User: The target is an OmpA family protein: MHRRTLSLLALLPLLGACANLNRDPAAEPVRVVFFNEDSDTLDAPARAVVQSAAEAAARFSNVRVNVFGYAGPVGGAAFNRALSEERARHVSELLRQYGVPAERVFILGRGEVPFDMAPVESRRVEIRLATP

The starting nanobody, numbered sequentially like the target, is: QVQLQESGGGLVQPGGSLRLSCAASGFTFSTSIMSWVRQAPGEGREWVSSIFSRGGTTYYADSVKGRFTIARDNVKNTLYLLMDSLKSDDTAVYYCARFNVKTDTLSSWGQGTQVTVSS

Computed backbone of the complex, before any changes:
């Protein structure tokens, strides 16, 4: 038949590296988004991470995109919950701008007690893909 | 360099209303997360409300939800707290504060304005 039949399969080498990951959203790496020190805005590197998550989500026909916001322990429980929720909301709005349907995006504010890593890392959002 | 100046406090009867203002200078107000914090006599400071720069999203402590409204005017660099249905438990010095995202702390404070709710 076509002597380039192997070449048609070879036209998928870029896809072969990701084939196993596309079948299970939970196997996608957790993506971490950090906020700028002076505002609640995202810089270009942070936006690229969110875009990567949106592109990964687009590879699944049925996917839940969980957005976990975090805050450091310093501000008090009620404020840290509000801050963590707003961080997650910001990222979820950007996910929607990058084409993730709103019904697939779930905001989860983790509040004042994040993972106890360096203080600077507590001001973050995690994006985790999962099955619905 | 950062200056925050509260005003609008006073004596009011239960059920009354007040509007607090906070004039801000020395930083970019429009991109800052701004908050109100209060301190009653003999108590620690209690977070009251915050307004975020993006989209103007607002958050409230449970004790004030439905009664207080935080607002900002980015042209005048002014933060507001509209307080309705005031109770004796709202008696406190109210502070305007700027949030530092890098340290996750309320890093700059005004001198406060006294609110007293008494019959």
């Amino acid at each position: 038949m076509h002597r380039r039949t192997l070449s048609l399969l070879a036209l998928l080498p870029l896809l072969g590296a990701c084939a196993n990951l596309n079948r299970d959203p939970a196997a996608e790496p957790v993506r971490v988004v950090f906020f700028n020190e002076d505002s609640d805005t995202l810089d270009a590197p942070a936006r690229a991470v969110v875009q990567s998550a949106a592109e990964a989500a687009a590879r699944f026909s049925n996917v839940r995109v969980n957005v976990f916001g975090y805050a450091g322990p310093v501000g008090g429980a009620a404020f840290n919950r509000a801050l963590s929720e707003e961080r997650a909301r910001h990222v979820s709005e950007l996910l929607r701008q990058y084409g993730v349907p709103a019904e697939r995006v779930f905001i989860l504010g983790r509040g004042e007690v994040p993972f106890d890593m360096a203080p600077v890392e507590s001001r973050r959002v995690e994006i985790r893909l999962a099955t619905p | 360099q950062v200056q925050l100046q509260e005003s609008g406090g006073g004596l009011v009867q239960p059920g009354g209303s007040l509007r607090l203002s906070c004039a801000a200078s020395g930083f970019t107000f429009s991109t800052s997360i701004m908050s109100w914090v209060r301190q009653a006599p003999g108590e620690g400071r209690e977070w009251v409300s915050s307004i975020f720069s993006r989209g103007g999203t607002t958050y409230y402590a449970d004790s004030v939800k439905g009664r207080f409204t935080i607002a900002r005017d980015n042209v005048k660099n002014t933060l507001y707290l509209l307080m309705d249905s005031l109770k004796s438990d709202d008696t406190a010095v109210y502070y305007c504060a700027r949030f530092n995202v890098k340290t996750d702390t309320l890093s700059s404070w005004g001198q406060g304005t006294q609110v007293t709710v008494s019959s």

All structures and effects here are predicted, with no measurements involved.

What do S53H and Y59W do?

Expert: This variant ranks worse than the start, which remains the reference, meaning the best design so far. In the binder's CDR2, Ser53 hydrogen-bonds to target Asp40 through both backbone and side chain, while Tyr59 lies against target Ala82, Glu85 and Glu86 and hydrogen-bonds to Glu86. Both swaps remove a hydroxyl and add bulk, which may disrupt those bonds, but the variant cannot be placed reliably on the target.

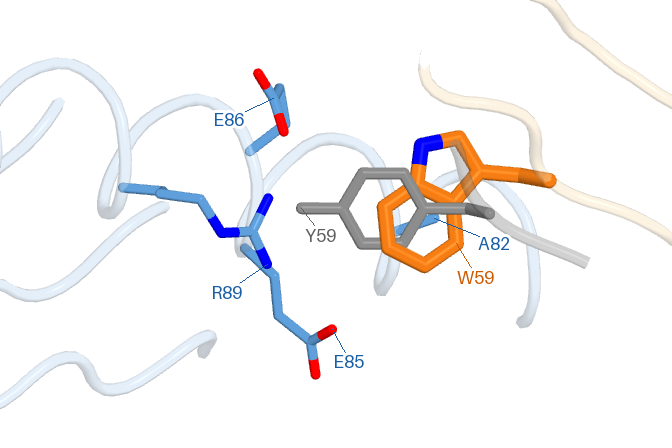
Y59W is shown by target Ala82, Glu85, Glu86 and Arg89, with the old side chain gray, the new one orange and target residues blue. These views use one predicted model apiece and draw its polar contacts as dashes; the text follows the consensus of the predictions, so the two can differ.

User: What about S53N with K102D?

Expert: The pair is predicted to impair binding. The binder's Lys102, in CDR3, forms a salt bridge and a backbone hydrogen bond with target Glu37 and touches target Arg123. Aspartate could repel Glu37, and asparagine may not reproduce serine's bonding to target Asp40. The new contacts are too uncertain to tell.

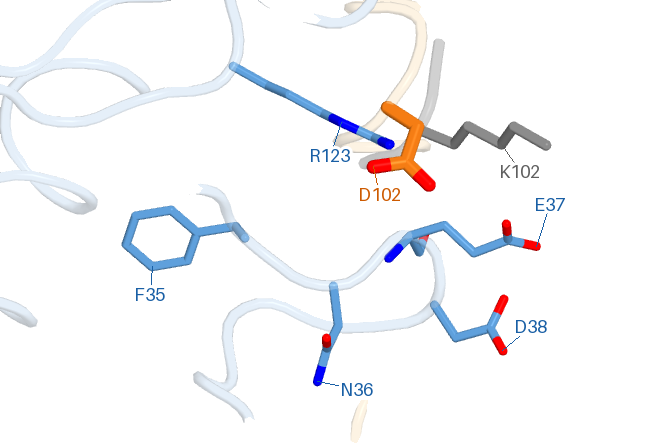
K102D is overlaid on the reference pose near target Glu37, Asp38 and Arg123.

User: And Y59H with F99S?

Expert: It is a poorer predicted binder. The binder's Phe99, in CDR3, rests on a hydrophobic patch formed by target Phe79 and Leu83. Small, polar serine probably covers it badly, and histidine may not reach target Glu86 as tyrosine does. No dependable pose is available to check either idea.

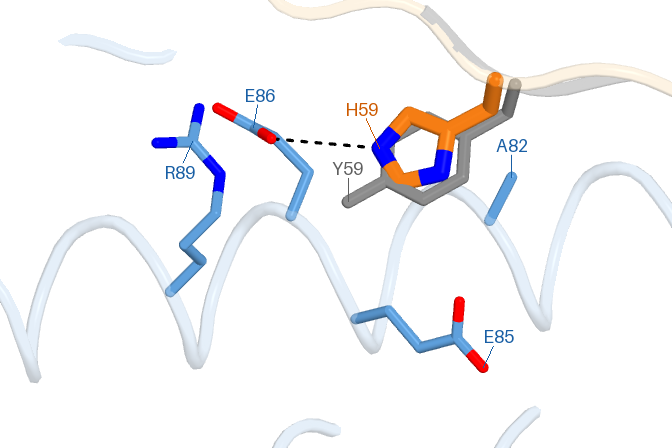
Y59H appears beside target Ala82, Glu85, Glu86 and Arg89.

User: How do R54Y and T105A fare?

Expert: This variant ranks better and becomes the reference. In CDR2, Arg54 touches target His90 and forms a salt bridge with target Glu93. Tyr54 gives up the bridge, keeps the His90 contact and adds a backbone hydrogen bond to target Asp40. In CDR3, Ala105 touches target Val74 as threonine did. An aromatic ring may suit the histidine, and a methyl group the nonpolar valine, but the two effects cannot be separated.

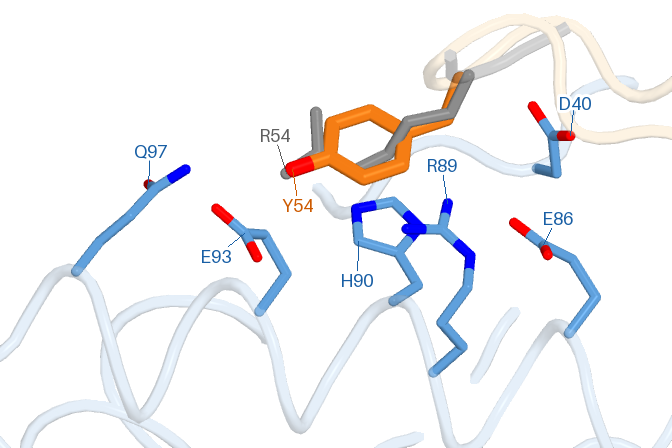
R54Y is shown with target Asp40, Glu86, His90 and Glu93.

User: What happens with T31H and S53L?

Expert: They bring a large predicted loss. The binder's Thr31, in CDR1, only grazes target Asp38, Ser39 and Asp40. Leucine at binder position 53 cannot make serine's side-chain hydrogen bond to Asp40, and either larger residue might crowd this target loop, though the variant's placement is unresolved.

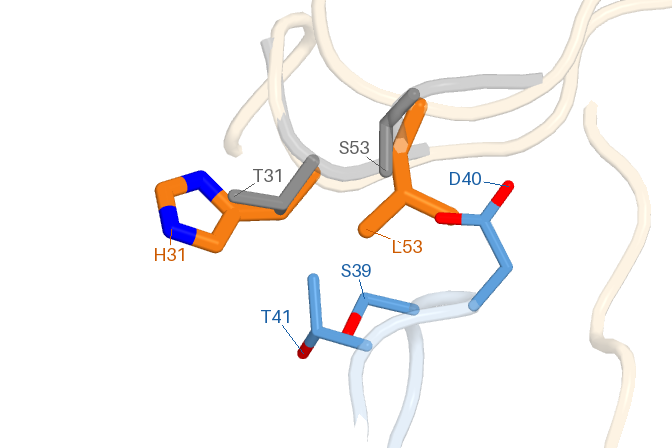
S53L and T31H are overlaid on the reference pose by target Ser39, Asp40 and Thr41.

User: And S53Q with V101R?

Expert: The variant ranks worse, with no trustworthy pose. The binder's Val101, in CDR3, sits against target Glu37, Asp38 and Ser39, and its backbone bonds to target Arg123. Despite the nearby acids, arginine may be too bulky or be repelled by Arg123. Glutamine may also be too long to replace serine at target Asp40.

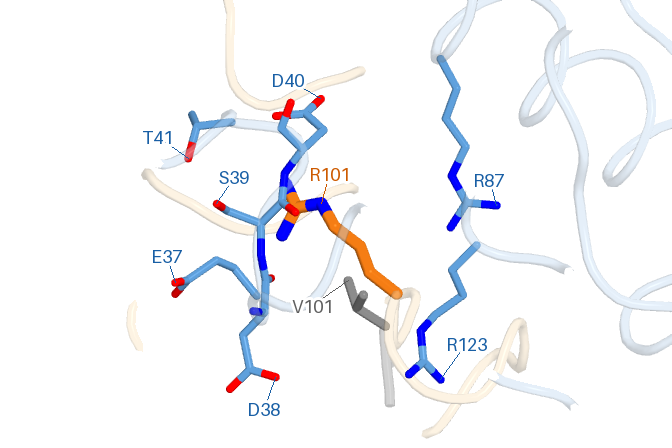
V101R is overlaid on the reference pose near target Glu37, Asp38, Ser39 and Arg123.

User: What do G55R and T57R do?

Expert: They are predicted to stabilize the complex, and both enter the reference. In CDR2, Gly55 has no consistent contact, whereas Arg55 forms a salt bridge with target Glu93. Binder Arg57 stays against target Glu86 and Arg89, trading threonine's hydrogen bonds to them for salt bridges with Glu86 and Glu93. Binder Tyr54 also gains a hydrogen bond to Glu93. Long, positive side chains appear to complement this helix's glutamates.

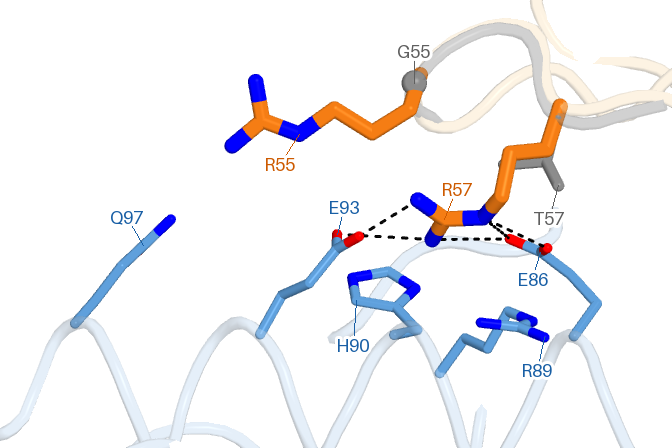
T57R and G55R appear with target Glu86, Arg89, His90 and Glu93.

User: What about V101G with D104E?

Expert: This is a better predicted binder and the new reference. In CDR3, Gly101 gives up valine's packing, but its backbone hydrogen-bonds to target Glu37 and Arg123. Binder Glu104 keeps aspartate's bond to the target Gly72 backbone and its salt bridge with target Arg87. It loses a hydrogen bond to target Ser122 but now rests against Pro119, Ser122 and Arg123. Glycine's flexibility and glutamate's reach may help the loop settle, even though binder Arg57 now sits near the like charge of target Arg89.

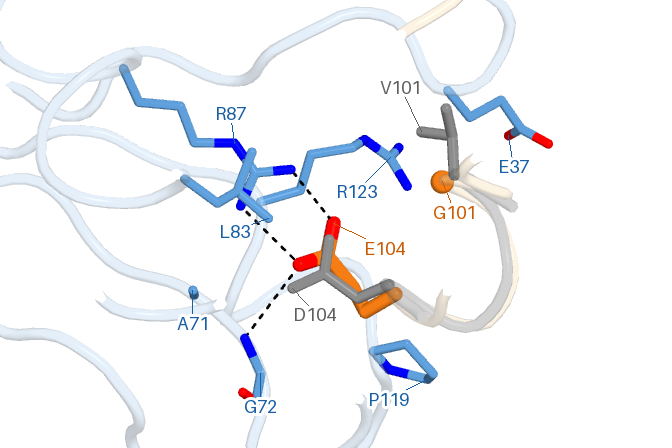
D104E and V101G are shown with target Glu37, Gly72, Arg87, Pro119 and Arg123.

User: How do F52R and R57Y fare?

Expert: The variant ranks far worse. The binder's Phe52, in CDR2, lies across target Asp40, Leu83 and Glu86. Arginine there would put a charge beside the leucine, while tyrosine at binder position 57 cannot form salt bridges. Either could be costly, but the predictions settle on no clear arrangement.

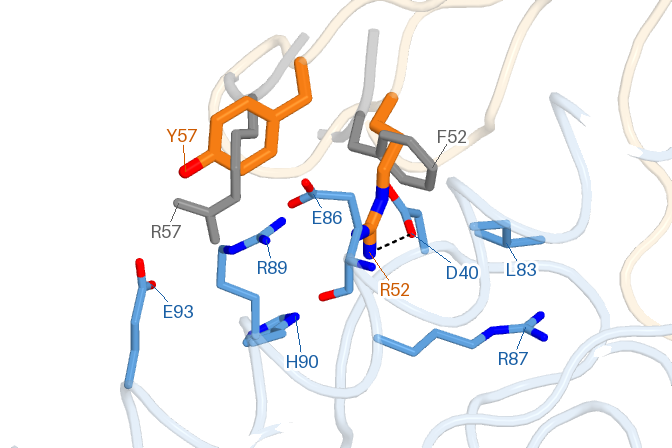
F52R and R57Y appear near target Asp40, Leu83, Glu86, Arg89 and Glu93.

User: And I33V with Y59F?

Expert: The result is a predicted loss. In CDR1, Val33 touches target Asp40 as isoleucine did. Binder Phe59 keeps the ring's contacts with target Ala82, Glu85 and Glu86 but loses tyrosine's hydrogen bonds to Glu86 and Arg89. The missing hydroxyl is a plausible cause, although the smaller valine may contribute.

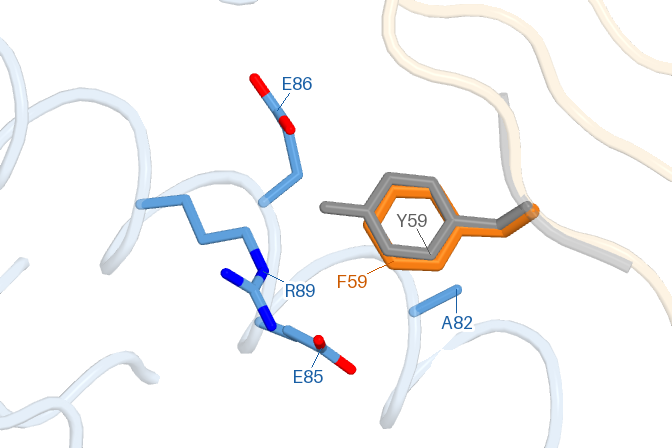
Y59F is shown against target Ala82, Glu85, Glu86 and Arg89.

User: What happens with R57L and G101L?

Expert: They are predicted to destabilize the complex greatly, and no reliable pose emerges. Leucine at binder position 57 has no charge to pair with target Glu86 and Glu93. At binder position 101, it may obstruct the backbone's approach to target Glu37 and Arg123.

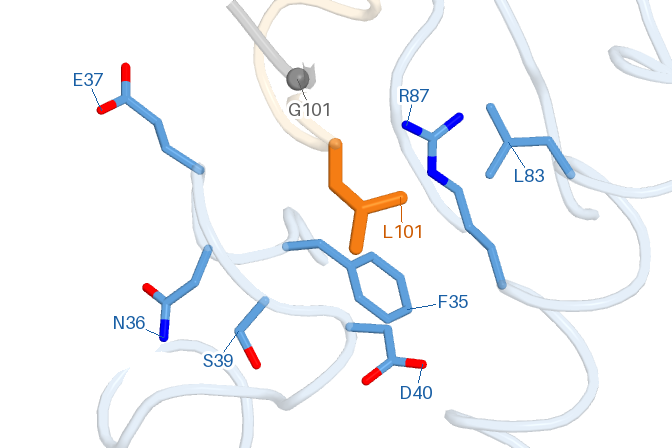
G101L appears among target Asn36, Glu37, Ser39 and Asp40.

User: And R57Q with G101K, at the same positions?

Expert: This is a far poorer predicted binder. Binder Gln57 touches target Glu86 but makes no salt bridges. Binder Lys101 keeps the backbone bond to target Arg123 and bonds to the backbones of target Asn36 and Ser39, yet loses glycine's backbone pairing with Glu37. Binder Glu104 also leaves target Pro119. The new bonds apparently fail to offset these losses.

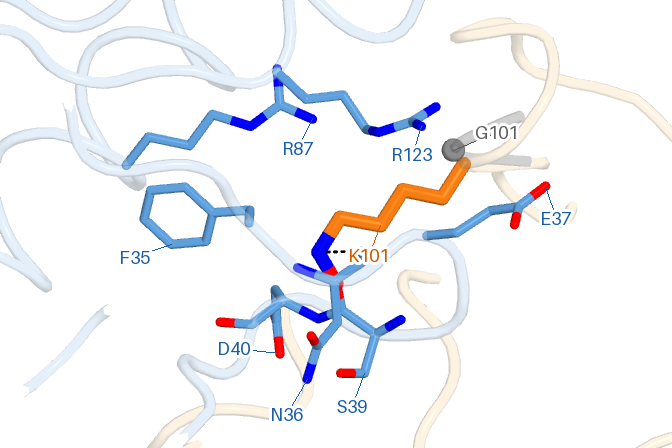
G101K is shown with target Asn36, Glu37, Ser39 and Arg123.

User: What do Y54R and R57T, both returns to starting residues, do?

Expert: They are predicted to impair binding. Binder Arg54 forms salt bridges with target Glu86 and Glu93 and a hydrogen bond to His90, while binder Thr57 bonds to Glu86 but lacks arginine's bridges and its contact with target Arg89. Binder Glu104 gains a bridge to target Arg123 and loses touch with Pro119. With gains and losses so mixed, the contacts do not clearly explain the result.

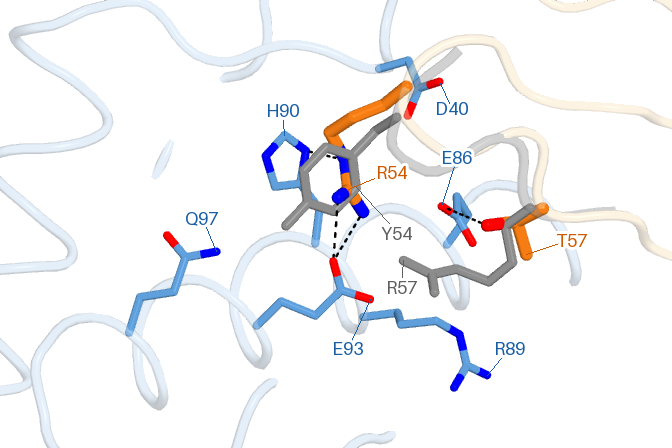
Y54R and R57T appear with target Asp40, Glu86, Arg89, His90 and Glu93.

User: What about F52Y with E104Y?

Expert: This variant ranks worse. Binder Tyr52 keeps phenylalanine's contacts. Binder Tyr104 still lies against target Pro119, Ser122 and Arg123 and bonds to the Val120 backbone, but the links to target Gly72 and Arg87 disappear. Losing them may outweigh the additions elsewhere, where binder Tyr54 rests on target Glu93 and binder Gly101 bonds to target Asp38.

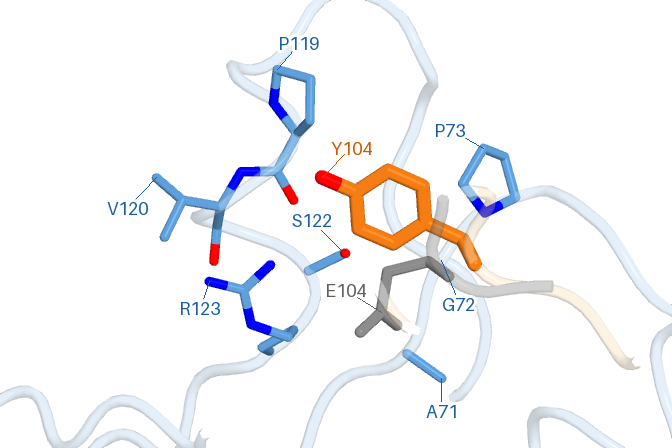
E104Y is shown by target Gly72, Pro119, Val120, Ser122 and Arg123.

User: How do Y54N and F99V fare?

Expert: They give a predicted loss. Binder Asn54 touches target His90 and hydrogen-bonds to Glu86 and Glu93, but loses the backbone bond to Asp40. Binder Val99 reaches target Phe79 but no longer Leu83. Binder Glu104 trades target Pro119 for Leu83, and binder Ala105 leaves target Val74, suggesting that the larger ring at position 99 may help position CDR3.

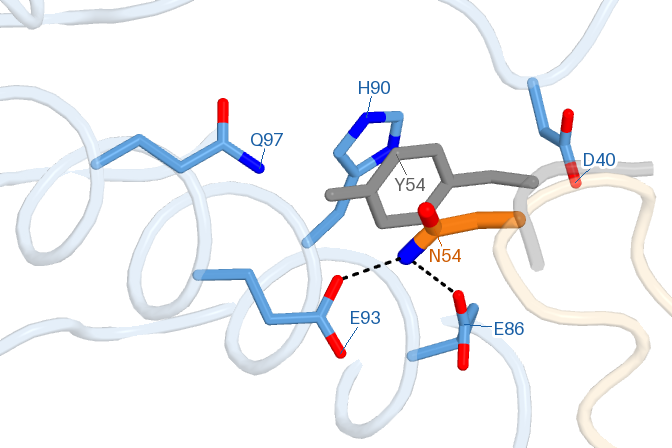
Y54N appears beside target Asp40, Glu86, His90 and Glu93.

User: And I33T with E104R?

Expert: The pair is predicted to destabilize the complex. Binder Thr33 hardly reaches target Asp40. Binder Arg104 keeps contact with target Gly72 and Pro119 but loses the Arg87 salt bridge and the packing against Ser122 and Arg123. Binder Gly101 loses its bond to Arg123, and binder Ala105 its contact with target Val74. A positive charge probably fits poorly near these target arginines.

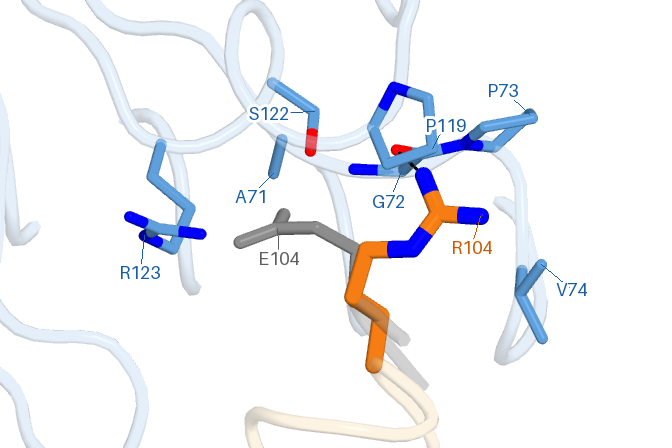
E104R is shown with target Gly72, Val74, Pro119 and Arg123.

User: Which design ranks best overall?

Expert: The reference carrying R54Y, G55R, T57R, V101G, D104E and T105A ranks far better than the start, and its interface is predicted with confidence.

Its sequence is: QVQLQESGGGLVQPGGSLRLSCAASGFTFSTSIMSWVRQAPGEGREWVSSIFSYRGRTYYADSVKGRFTIARDNVKNTLYLLMDSLKSDDTAVYYCARFNGKTEALSSWGQGTQVTVSS

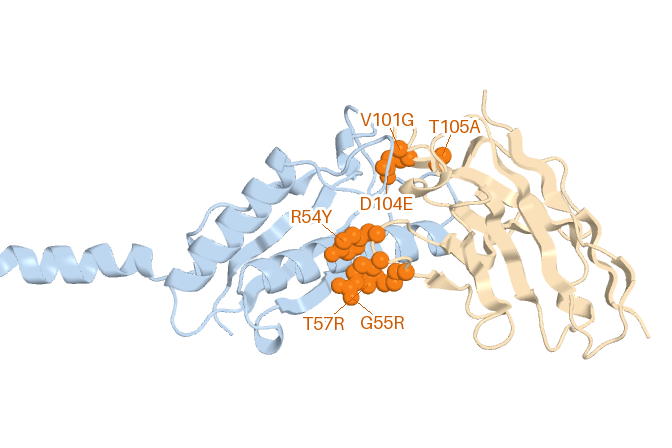
The whole final complex shows the target in pale blue, the binder in pale orange and the side chains that differ from the start as orange spheres.

User: What does this target want from a binder?

Expert: Since the swaps come in pairs, preferences at single positions are inferences. Along the target helix, the predictions favor aromatic cover at the nonpolar end: binder Trp47 on target Ala78, Phe79 and Ala82, with binder Phe52 and Phe99 around target Leu83. Further along, they favor binder Arg55 and Arg57 facing the target's Glu86 and Glu93 patch, flanked by binder Tyr54 and Tyr59, which both pack and hydrogen-bond.

At the target's loops, they favor small binder residues: Ser53 bonding to target Asp40, Gly101 pairing its backbone with target Glu37, and Ala105 against target Val74. Binder Ile33 adds packing at Asp40, and binder position 104 suits an acid that reaches target Arg87, with glutamate in the best design.

The predictions disfavor variants that enlarge binder Ser53, put long side chains at 101, shrink Ile33 or Phe99, replace Phe52 or Tyr59, or remove the positive charge at 57 or the negative charge at 104.